Target, a DUF484 family protein from Psychromonas: MKQNIETLLTLVAEANDGFTQTHLNLSTVVGLLEKNLQGSNAVTVDNLQKEKRLMFIILNAHPDMVGIGVGKTGTDDFDFIAQYPLLALSAKLILTLMTEHLLN

Starting nanobody: QVQLVESGGGLVQAGGSLRLSCAASGFLSDNSFTHWYRQAPGKEREWVAAISSRGGSTHYADSVKGRFTISRDNAKNTVYLQMNSLKPEDTAVYYCNVFDWIDPNDGYEYWGQGTQVTVSA

Folding the sequences together gives this model.
Amino acid sequence: MKQNIETLLTLVAEANDGFTQTHLNLSTVVGLLEKNLQGSNAVTVDNLQKEKRLMFIILNAHPDMVGIGVGKTGTDDFDFIAQYPLLALSAKLILTLMTEHLLN
Amino acid sequence: QVQLVESGGGLVQAGGSLRLSCAASGFLSDNSFTHWYRQAPGKEREWVAAISSRGGSTHYADSVKGRFTISRDNAKNTVYLQMNSLKPEDTAVYYCNVFDWIDPNDGYEYWGQGTQVTVSA
Repeated sequence: MKQNIETLLTLVAEANDGFTQTHLNLSTVVGLLEKNLQGSNAVTVDNLQKEKRLMFIILNAHPDMVGIGVGKTGTDDFDFIAQYPLLALSAKLILTLMTEHLLN
Repeated sequence: QVQLVESGGGLVQAGGSLRLSCAASGFLSDNSFTHWYRQAPGKEREWVAAISSRGGSTHYADSVKGRFTISRDNAKNTVYLQMNSLKPEDTAVYYCNVFDWIDPNDGYEYWGQGTQVTVSA
């Protein structure tokens, strides 16, 4: 249960290390949204300059599936863009999603 | 309640092609995704591909990328898996799955009964 969100956090943090190495002018923050969600946990990565957020969500009832959304930092609004089983995610795939969605 | 029915499985020689179908009935939100999984005897279920309900967003496992194509026909509420360049390792029961996200705290998961794909050497 907690292992799945910790695994996800590790993957996102690893992807963020790669992202910051290739985008030195940007500040990104990886975080965990336990307190603001009921029935789920989320890992976020925010581009502070663009005020953009990727959110990676695991439902407690379906701990092996990760939902992915994009939105604006500091708001509750977001659009689901992808779903992957946790076992199908990698730092490389997450880095690709960050490049596609956090730069604009 | 949503029901999923797979079809299109069968026996094919290596190098051949098959197209699987997953027909859905019932209501699914715009945040639903359709997935294909497969399970060979004695192995764990493996994710294969996914497509969004809005269309255009597709994702593949590395083992099938370049050989399999997922697509949808919204008029028929049907998702397809076009499988080309089939290998004996692709032999499995293929399952259709829909995960329908209601919001960040809730969702529903639906499974079909599966369709057998057998690839002979």

The starting design bound in the model across the target's strands and adjoining loops. From the binder's CDR3, Phe99 and Trp101 covered a largely nonpolar patch including target Ile57, Leu59, Met65 and Phe80, while Pro104 and Asn105 reached the stretch from target Gln38 to Ser40. CDR1, CDR2 and the framework met target residues Phe80 to Ala88. Numbering is sequential along each chain, not by an antibody scheme. All structures and binding changes here were predicted by computation, not observed.

## Variant 1

The first edit put leucine in place of Asn105, which hydrogen-bonded to target Ser40 and the backbone of Gln38. Predicted binding was weaker, and the pose was uncertain. Leucine's side chain cannot hydrogen-bond, so it probably suited this polar loop poorly.

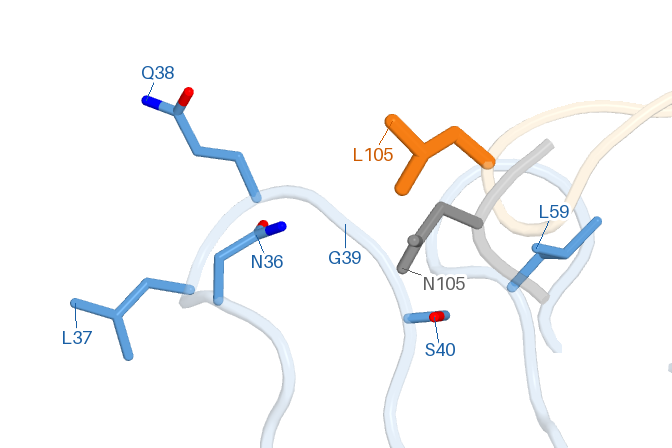
Leucine in place of Asn105 near target Gln38 and Ser40, with the old side chain gray, the new one orange and target residues blue. Only one of the repeated predictions is pictured each time, with dashes for its possible hydrogen bonds; the discussion ignores those that don't recur across predictions.

## Variant 2

Aspartate was tried in place of the same Asn105. Predicted affinity held steady, and the starting sequence remained the working design. Asp105 lay against target Leu37, Gln38 and Gly39, hydrogen-bonding to the backbone from Gln38 to Ser40 and to the Ser40 side chain. The loop apparently accepted either small polar residue.

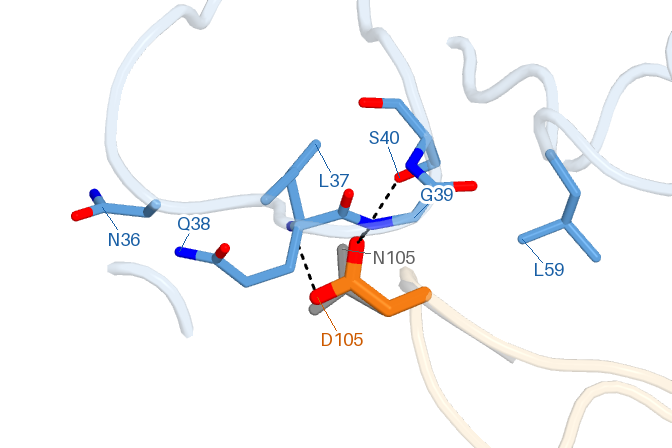
Aspartate in place of Asn105 near target Leu37 to Ser40.

## Variant 3

This variant had leucine in place of Trp101 and valine in place of Pro104. The tryptophan covered target Ile57, Leu59, Gly67, Phe80 and Gln83; the proline touched Ile57 and Phe78. The modelled interface deteriorated sharply, leaving no reliable pose. Losing the broad indole ring was a plausible cause, though the edits were not separated.

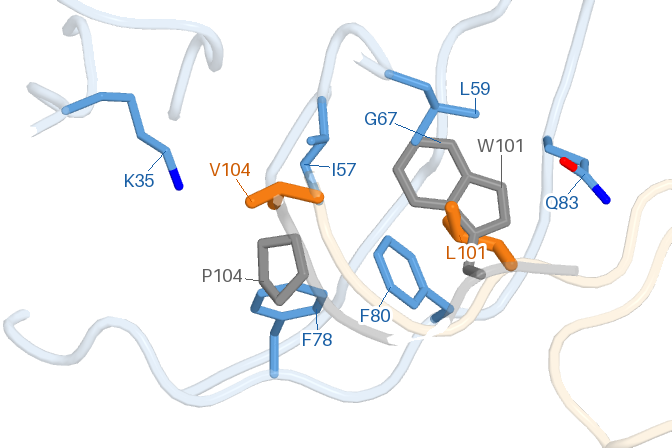
Leucine in place of Trp101 and valine in place of Pro104, near target Ile57, Phe78 and Phe80.

## Variant 4

Aspartate went in place of Glu109, which only grazed target His62. Predicted affinity fell steeply, and the binder could not be placed with confidence. The contacts did not explain why a slightly shorter acid cost so much.

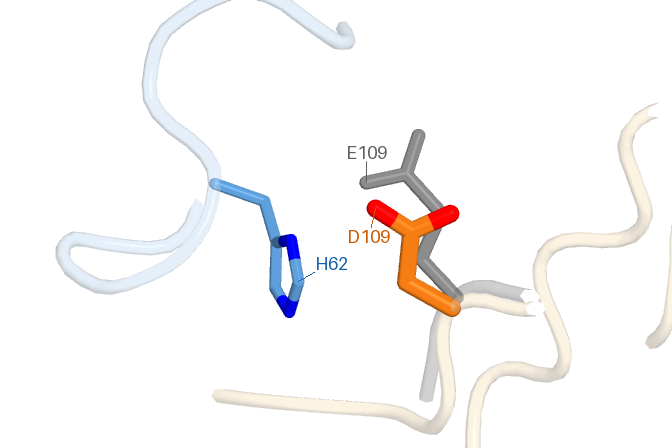
Aspartate in place of Glu109 near target His62, laid onto the earlier pose.

## Variant 5

Leucine in place of Asp103, which brushed target Phe80, accompanied serine in place of Pro104, which rested on target Ile57 and Phe78. Predicted binding was far weaker, with no dependable pose. Serine may have matched those nonpolar neighbours poorly, or either edit may have reshaped CDR3.

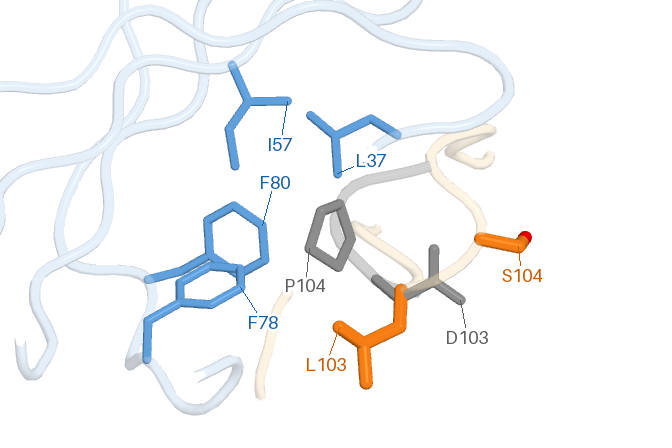
Serine in place of Pro104 and leucine in place of Asp103, laid onto the earlier pose near target Ile57, Phe78 and Phe80.

## Variant 6

The edits were glutamine in place of Phe33, threonine in place of Ala50 and asparagine in place of Phe99. Phe33 covered target Ile81 to Gln83, Ala50 skimmed Gln83, and Phe99 met Leu59, His62, Met65 and Gln83. The modelled interface deteriorated badly and its geometry was unresolved. Exchanging aromatic rings for polar amides probably removed much of the nonpolar packing.

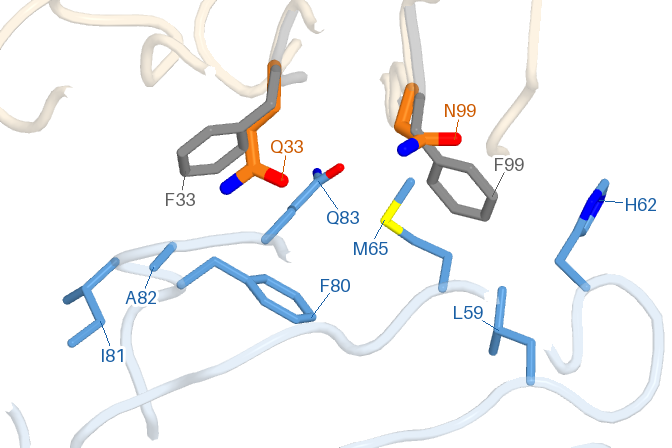
Asparagine in place of Phe99 and glutamine in place of Phe33, laid onto the earlier pose near target Leu59, Met65 and Gln83.

## Variant 7

This variant combined histidine in place of Asn31, threonine in place of Ser32 and proline in place of Ser57. Asn31 touched target Phe80 and made a backbone hydrogen bond to Gln83, Ser32 grazed Gln83, and Ser57 bonded to the Ile81 backbone. Predicted binding was essentially unchanged, and the edits were not kept.

His31 still touched target Phe80, but the hydrogen bonds from positions 31 and 57 disappeared, and binder Phe99 lost its Gln83 bond and Met65 contact. Binder Arg54 gained a salt bridge to target Asp79 and Phe33 reached Phe80, perhaps offsetting those losses.

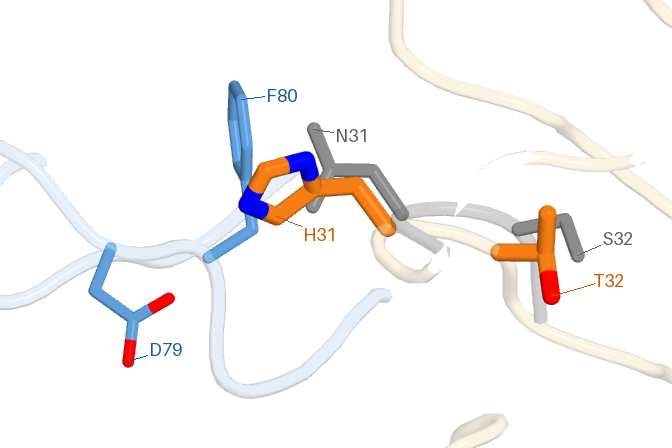
Histidine in place of Asn31 and threonine in place of Ser32, near target Asp79 and Phe80.

## Variant 8

Serine in place of His35 was paired with methionine in place of Trp101. The histidine touched target Met65 and hydrogen-bonded to Gln83, and the tryptophan spanned the patch from Ile57 to Phe80. Predicted affinity fell heavily, and no trustworthy pose emerged. Both replacements were smaller and probably left the centre underfilled.

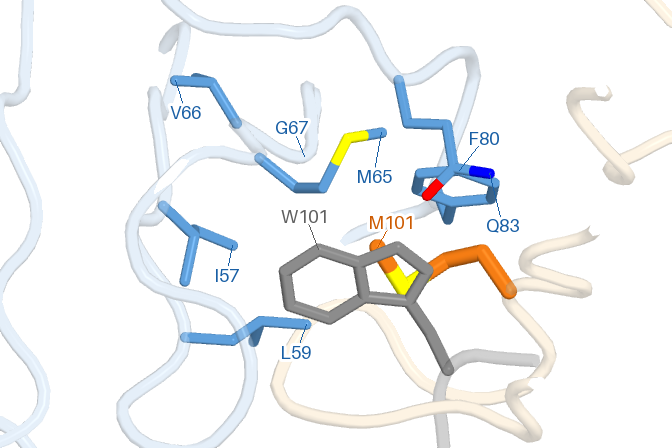
Methionine in place of Trp101 near target Ile57, Leu59, Phe80 and Gln83.

## Variant 9

Isoleucine went in place of Phe33, glutamate in place of Gly107 and arginine in place of Glu109. Phe33 lay along target Ile81 to Gln83; Gly107 brushed Leu59 and His62, and Glu109 brushed His62. Predicted binding was much weaker and the pose doubtful. The lost ring and the rearranged CDR3 charges were both possible causes.

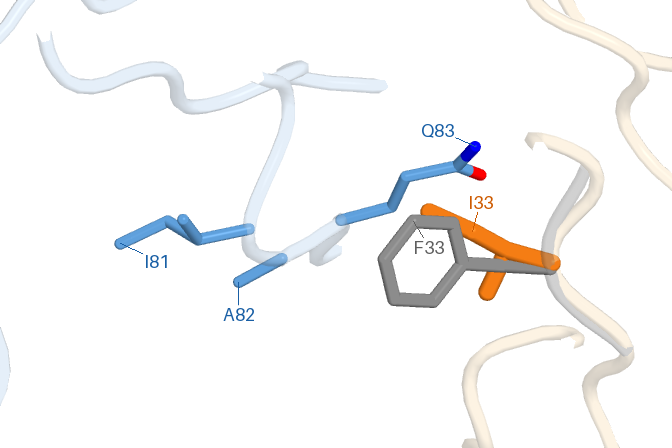
Isoleucine in place of Phe33, laid onto the earlier pose near target Ile81 to Gln83.

## Variant 10

The sole edit was leucine in place of Pro104, which touched target Ile57 and Phe78 and hydrogen-bonded through its backbone to Ser40. Predicted affinity rose, and this variant became the working design. Leu104 kept those contacts and added target Leu37, suggesting that its longer side chain filled the hydrophobic patch more completely.

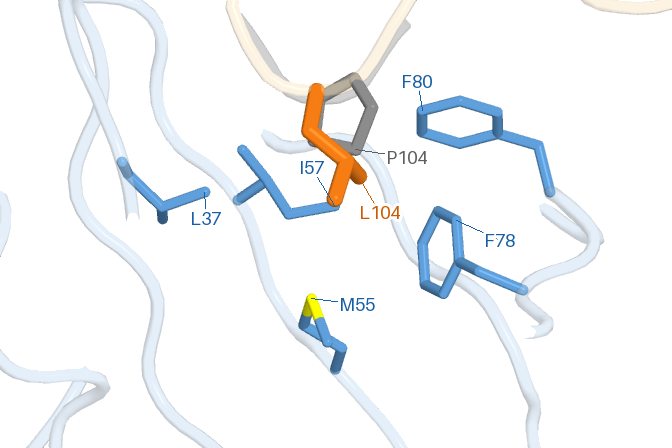
Leucine in place of Pro104 near target Leu37, Ile57 and Phe78.

## Variant 11

This variant had glycine in place of Ile102, proline in place of Leu104 and threonine in place of Asn105. Ile102 had no stable target contact, Leu104 met target Leu37, Ile57 and Phe78, and Asn105 bonded to Gln38 and Ser40. The modelled interface deteriorated greatly. Pro104 now only skimmed target Leu59, and Thr105 touched Gln38 without hydrogen bonds. Proline had fitted the starting design, so the accompanying edits probably helped displace the loop.

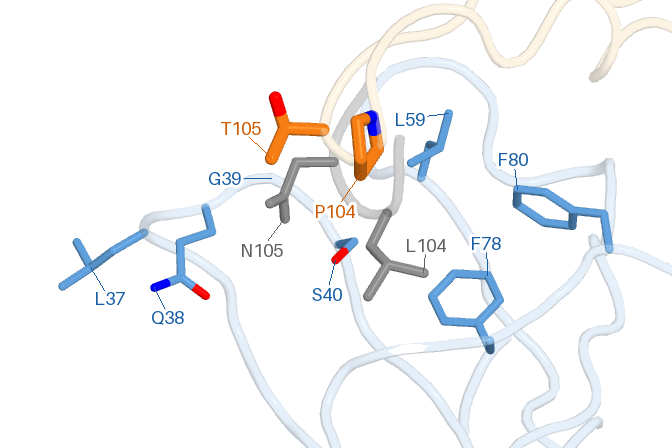
Proline in place of Leu104 and threonine in place of Asn105, near target Leu37, Gln38 and Phe78.

## Variant 12

Isoleucine was put in place of Asp103, which made only glancing contact with target Phe80. Predicted binding was far weaker. Ile103 found no lasting partner, and binder Phe99 lost its contact with target Met65 and its bond to Gln83. The β-branched side chain may have distorted CDR3, but the contacts left the size of the loss unexplained.

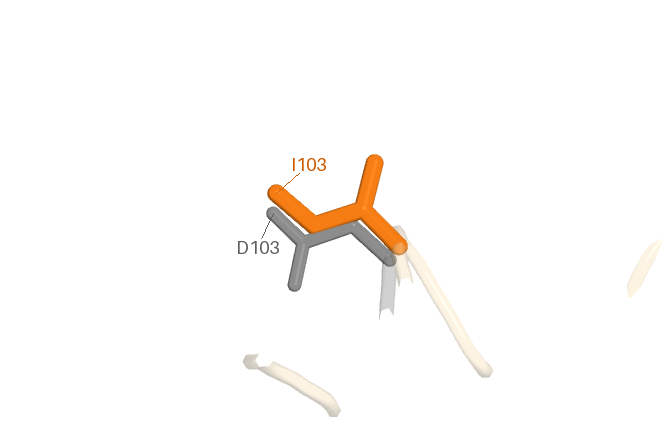
Isoleucine in place of Asp103, with no target residue close enough to draw.

## Variant 13

Tyrosine in place of Ala50, which grazed target Gln83, came with methionine in place of Ser57, which bonded to the target's Ile81 backbone. Predicted affinity fell. Tyr50 pressed against target Gln83 and Tyr84, but Met57 lacked the serine's hydrogen bond and binder Phe99 lost its bond to Gln83. Variant 7 had tolerated both losses, so crowding by the tyrosine may have contributed.

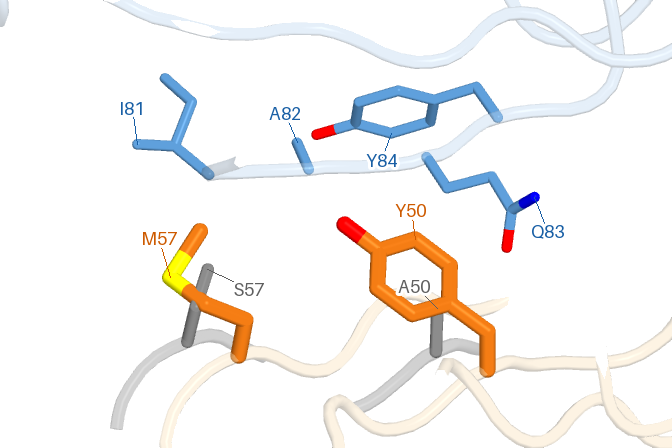
Tyrosine in place of Ala50 and methionine in place of Ser57, near target Ile81 to Tyr84.

## Variant 14

Isoleucine was tested in place of Phe99, which contacted target Leu59, His62 and Met65 and made a backbone hydrogen bond to Gln83. Predicted affinity fell sharply, without a credible pose. Hydrophobicity alone was evidently insufficient; the ring's flat shape and reach probably mattered.

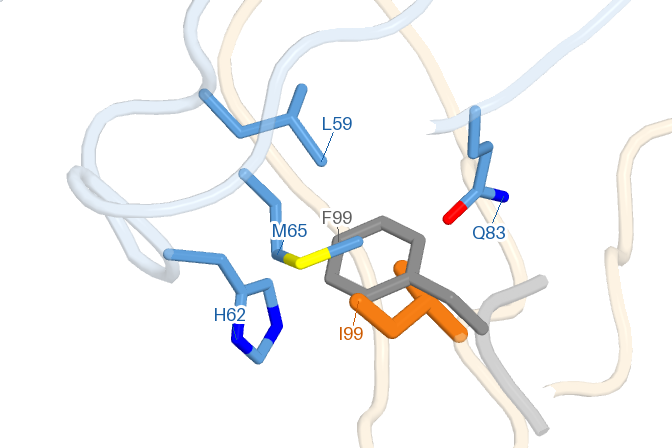
Isoleucine in place of Phe99 near target Leu59, His62, Met65 and Gln83.

## Variant 15

The edits were alanine in place of Phe33, histidine in place of Phe99 and tyrosine in place of Trp101. The original rings together surrounded target Gln83 and covered the neighbouring strands. The modelled interface deteriorated severely, and the binder's placement was unreliable. Smaller, more polar rings at 99 and 101 may have packed poorly, but Phe33 was lost at the same time.

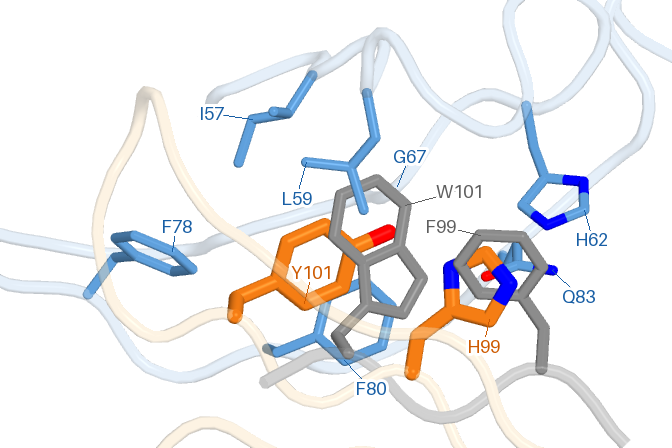
Tyrosine in place of Trp101 and histidine in place of Phe99, near target Leu59, His62 and Phe80.

## Variant 16

Leucine in place of Phe99, which touched target Leu59, His62 and Met65, was combined with tyrosine in place of Asp106, which brushed Leu59. Predicted binding was weaker. Leu99 met target His62, Met65 and Gln83 but not Leu59, which Tyr106 only grazed. Binder Glu109 gained contact with target His62, while Tyr37 left Pro85. Leucine seemed a closer substitute for the ring than isoleucine, though either edit could have caused the decline.

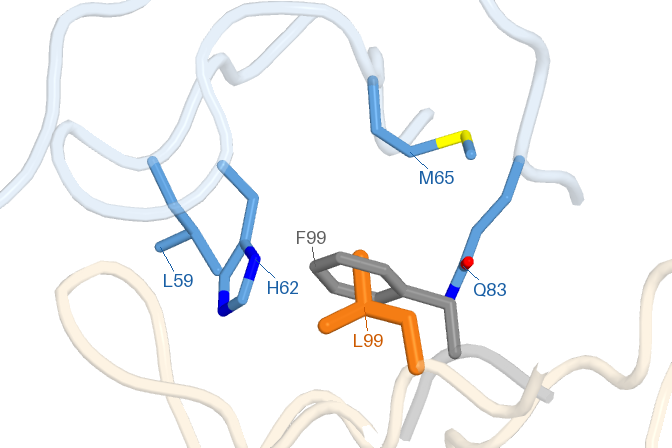
Leucine in place of Phe99 near target Leu59, His62, Met65 and Gln83.

## Variant 17

This variant had lysine in place of Arg54, aspartate in place of Asn105 and alanine in place of Gly107. Arg54 had no consistent target contact, Asn105 bonded to target Gln38 and Ser40, and Gly107 skimmed Leu59 and His62. The modelled interface improved, and all three edits entered the working design.

Asp105 engaged target Leu37 to Ser40 as in variant 2, while Lys54 brushed Phe80 and Ala107 brushed Leu59. Binder Glu109 settled against target His62, although binder Tyr37, Trp47 and Phe99 lost target Pro85, Tyr84 and Leu59, respectively. Aspartate alone had been neutral, so the gain may have depended on the other edits or on Leu104.

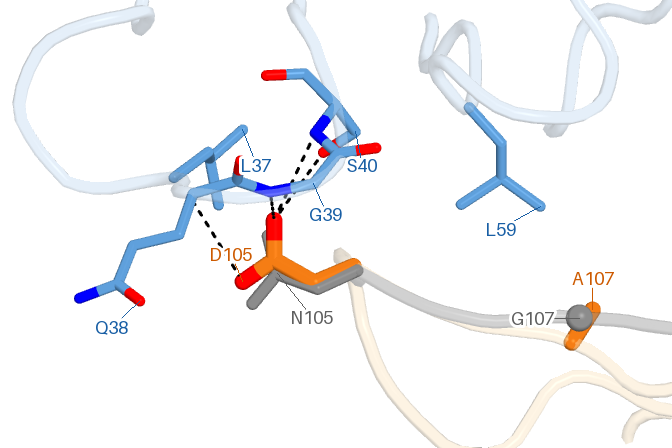
Aspartate in place of Asn105 and alanine in place of Gly107, near target Leu37 to Ser40 and Leu59.

## Variant 18

Methionine went in place of His59, which touched target Tyr84 and Leu93, and phenylalanine in place of Asp103, which grazed Phe80. Predicted affinity rose, and both edits were kept.

Met59 lay along target Ala82, Gln83 and Tyr84, whereas Phe103 remained marginal at Phe80. Binder Trp47 regained target Tyr84, Phe99 regained Leu59, and Trp101 added a hydrogen bond to Gln83. Binder His35, Leu104 and Asp105 lost target Met65, Met55 and Leu37, respectively. Flexible methionine may have fitted the strand better, but neither edit was tested alone.

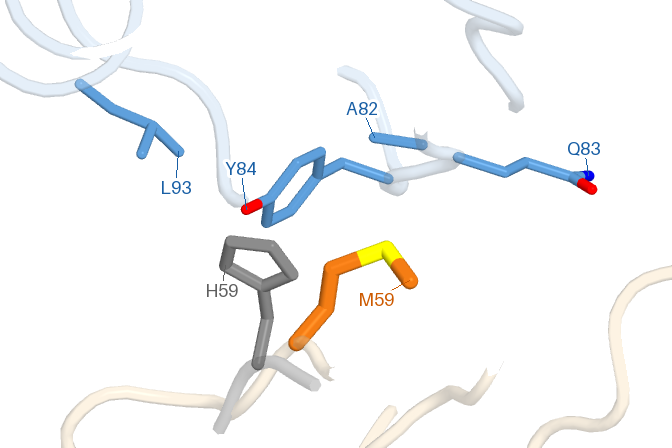
Methionine in place of His59 near target Ala82, Gln83, Tyr84 and Leu93.

## The final design

Variant 18 was the best overall, with a confidently modelled interface and far stronger predicted binding than the start. It carried Lys54, Met59, Phe103, Leu104, Asp105 and Ala107.

Final sequence: QVQLVESGGGLVQAGGSLRLSCAASGFLSDNSFTHWYRQAPGKEREWVAAISSKGGSTMYADSVKGRFTISRDNAKNTVYLQMNSLKPEDTAVYYCNVFDWIFLDDAYEYWGQGTQVTVSA

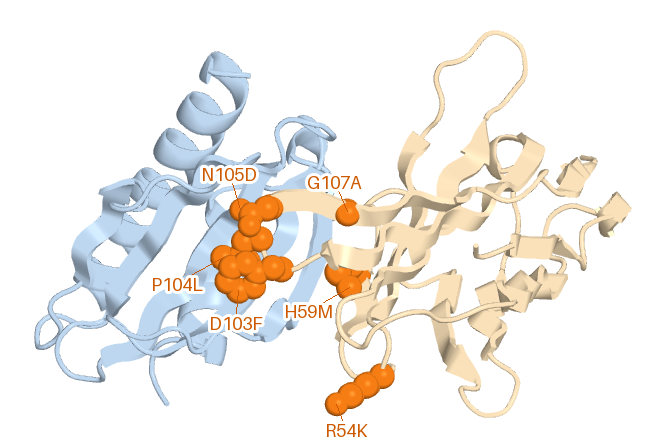
The final complex, with the target pale blue, the binder pale orange and side chains differing from the start as orange spheres.

## What the predictions favored

The predictions favored an aromatic core of binder Phe33, Phe99 and Trp101 over target Ile57, Leu59, Met65 and Phe80 to Gln83, with binder His35 hydrogen-bonding to Gln83. Every variant that replaced one of these residues fared worse, although only position 99 was changed alone.

Around that core, they favored leucine at binder position 104, facing target Leu37 and Phe78, which was the only gain traceable to a single edit. Position 105 suited a small polar residue, asparagine or aspartate, able to bond to the target loop at Gln38 to Ser40. Binder Met59 and Trp47 covered target Tyr84 and its neighbours in the best design.

Edits to avoid were isoleucine at binder positions 99 or 103, leucine at 105 and aspartate at 109, each of which weakened predicted binding on its own. The results at 103 and 109 showed that even CDR3 residues with little target contact could strongly affect the prediction.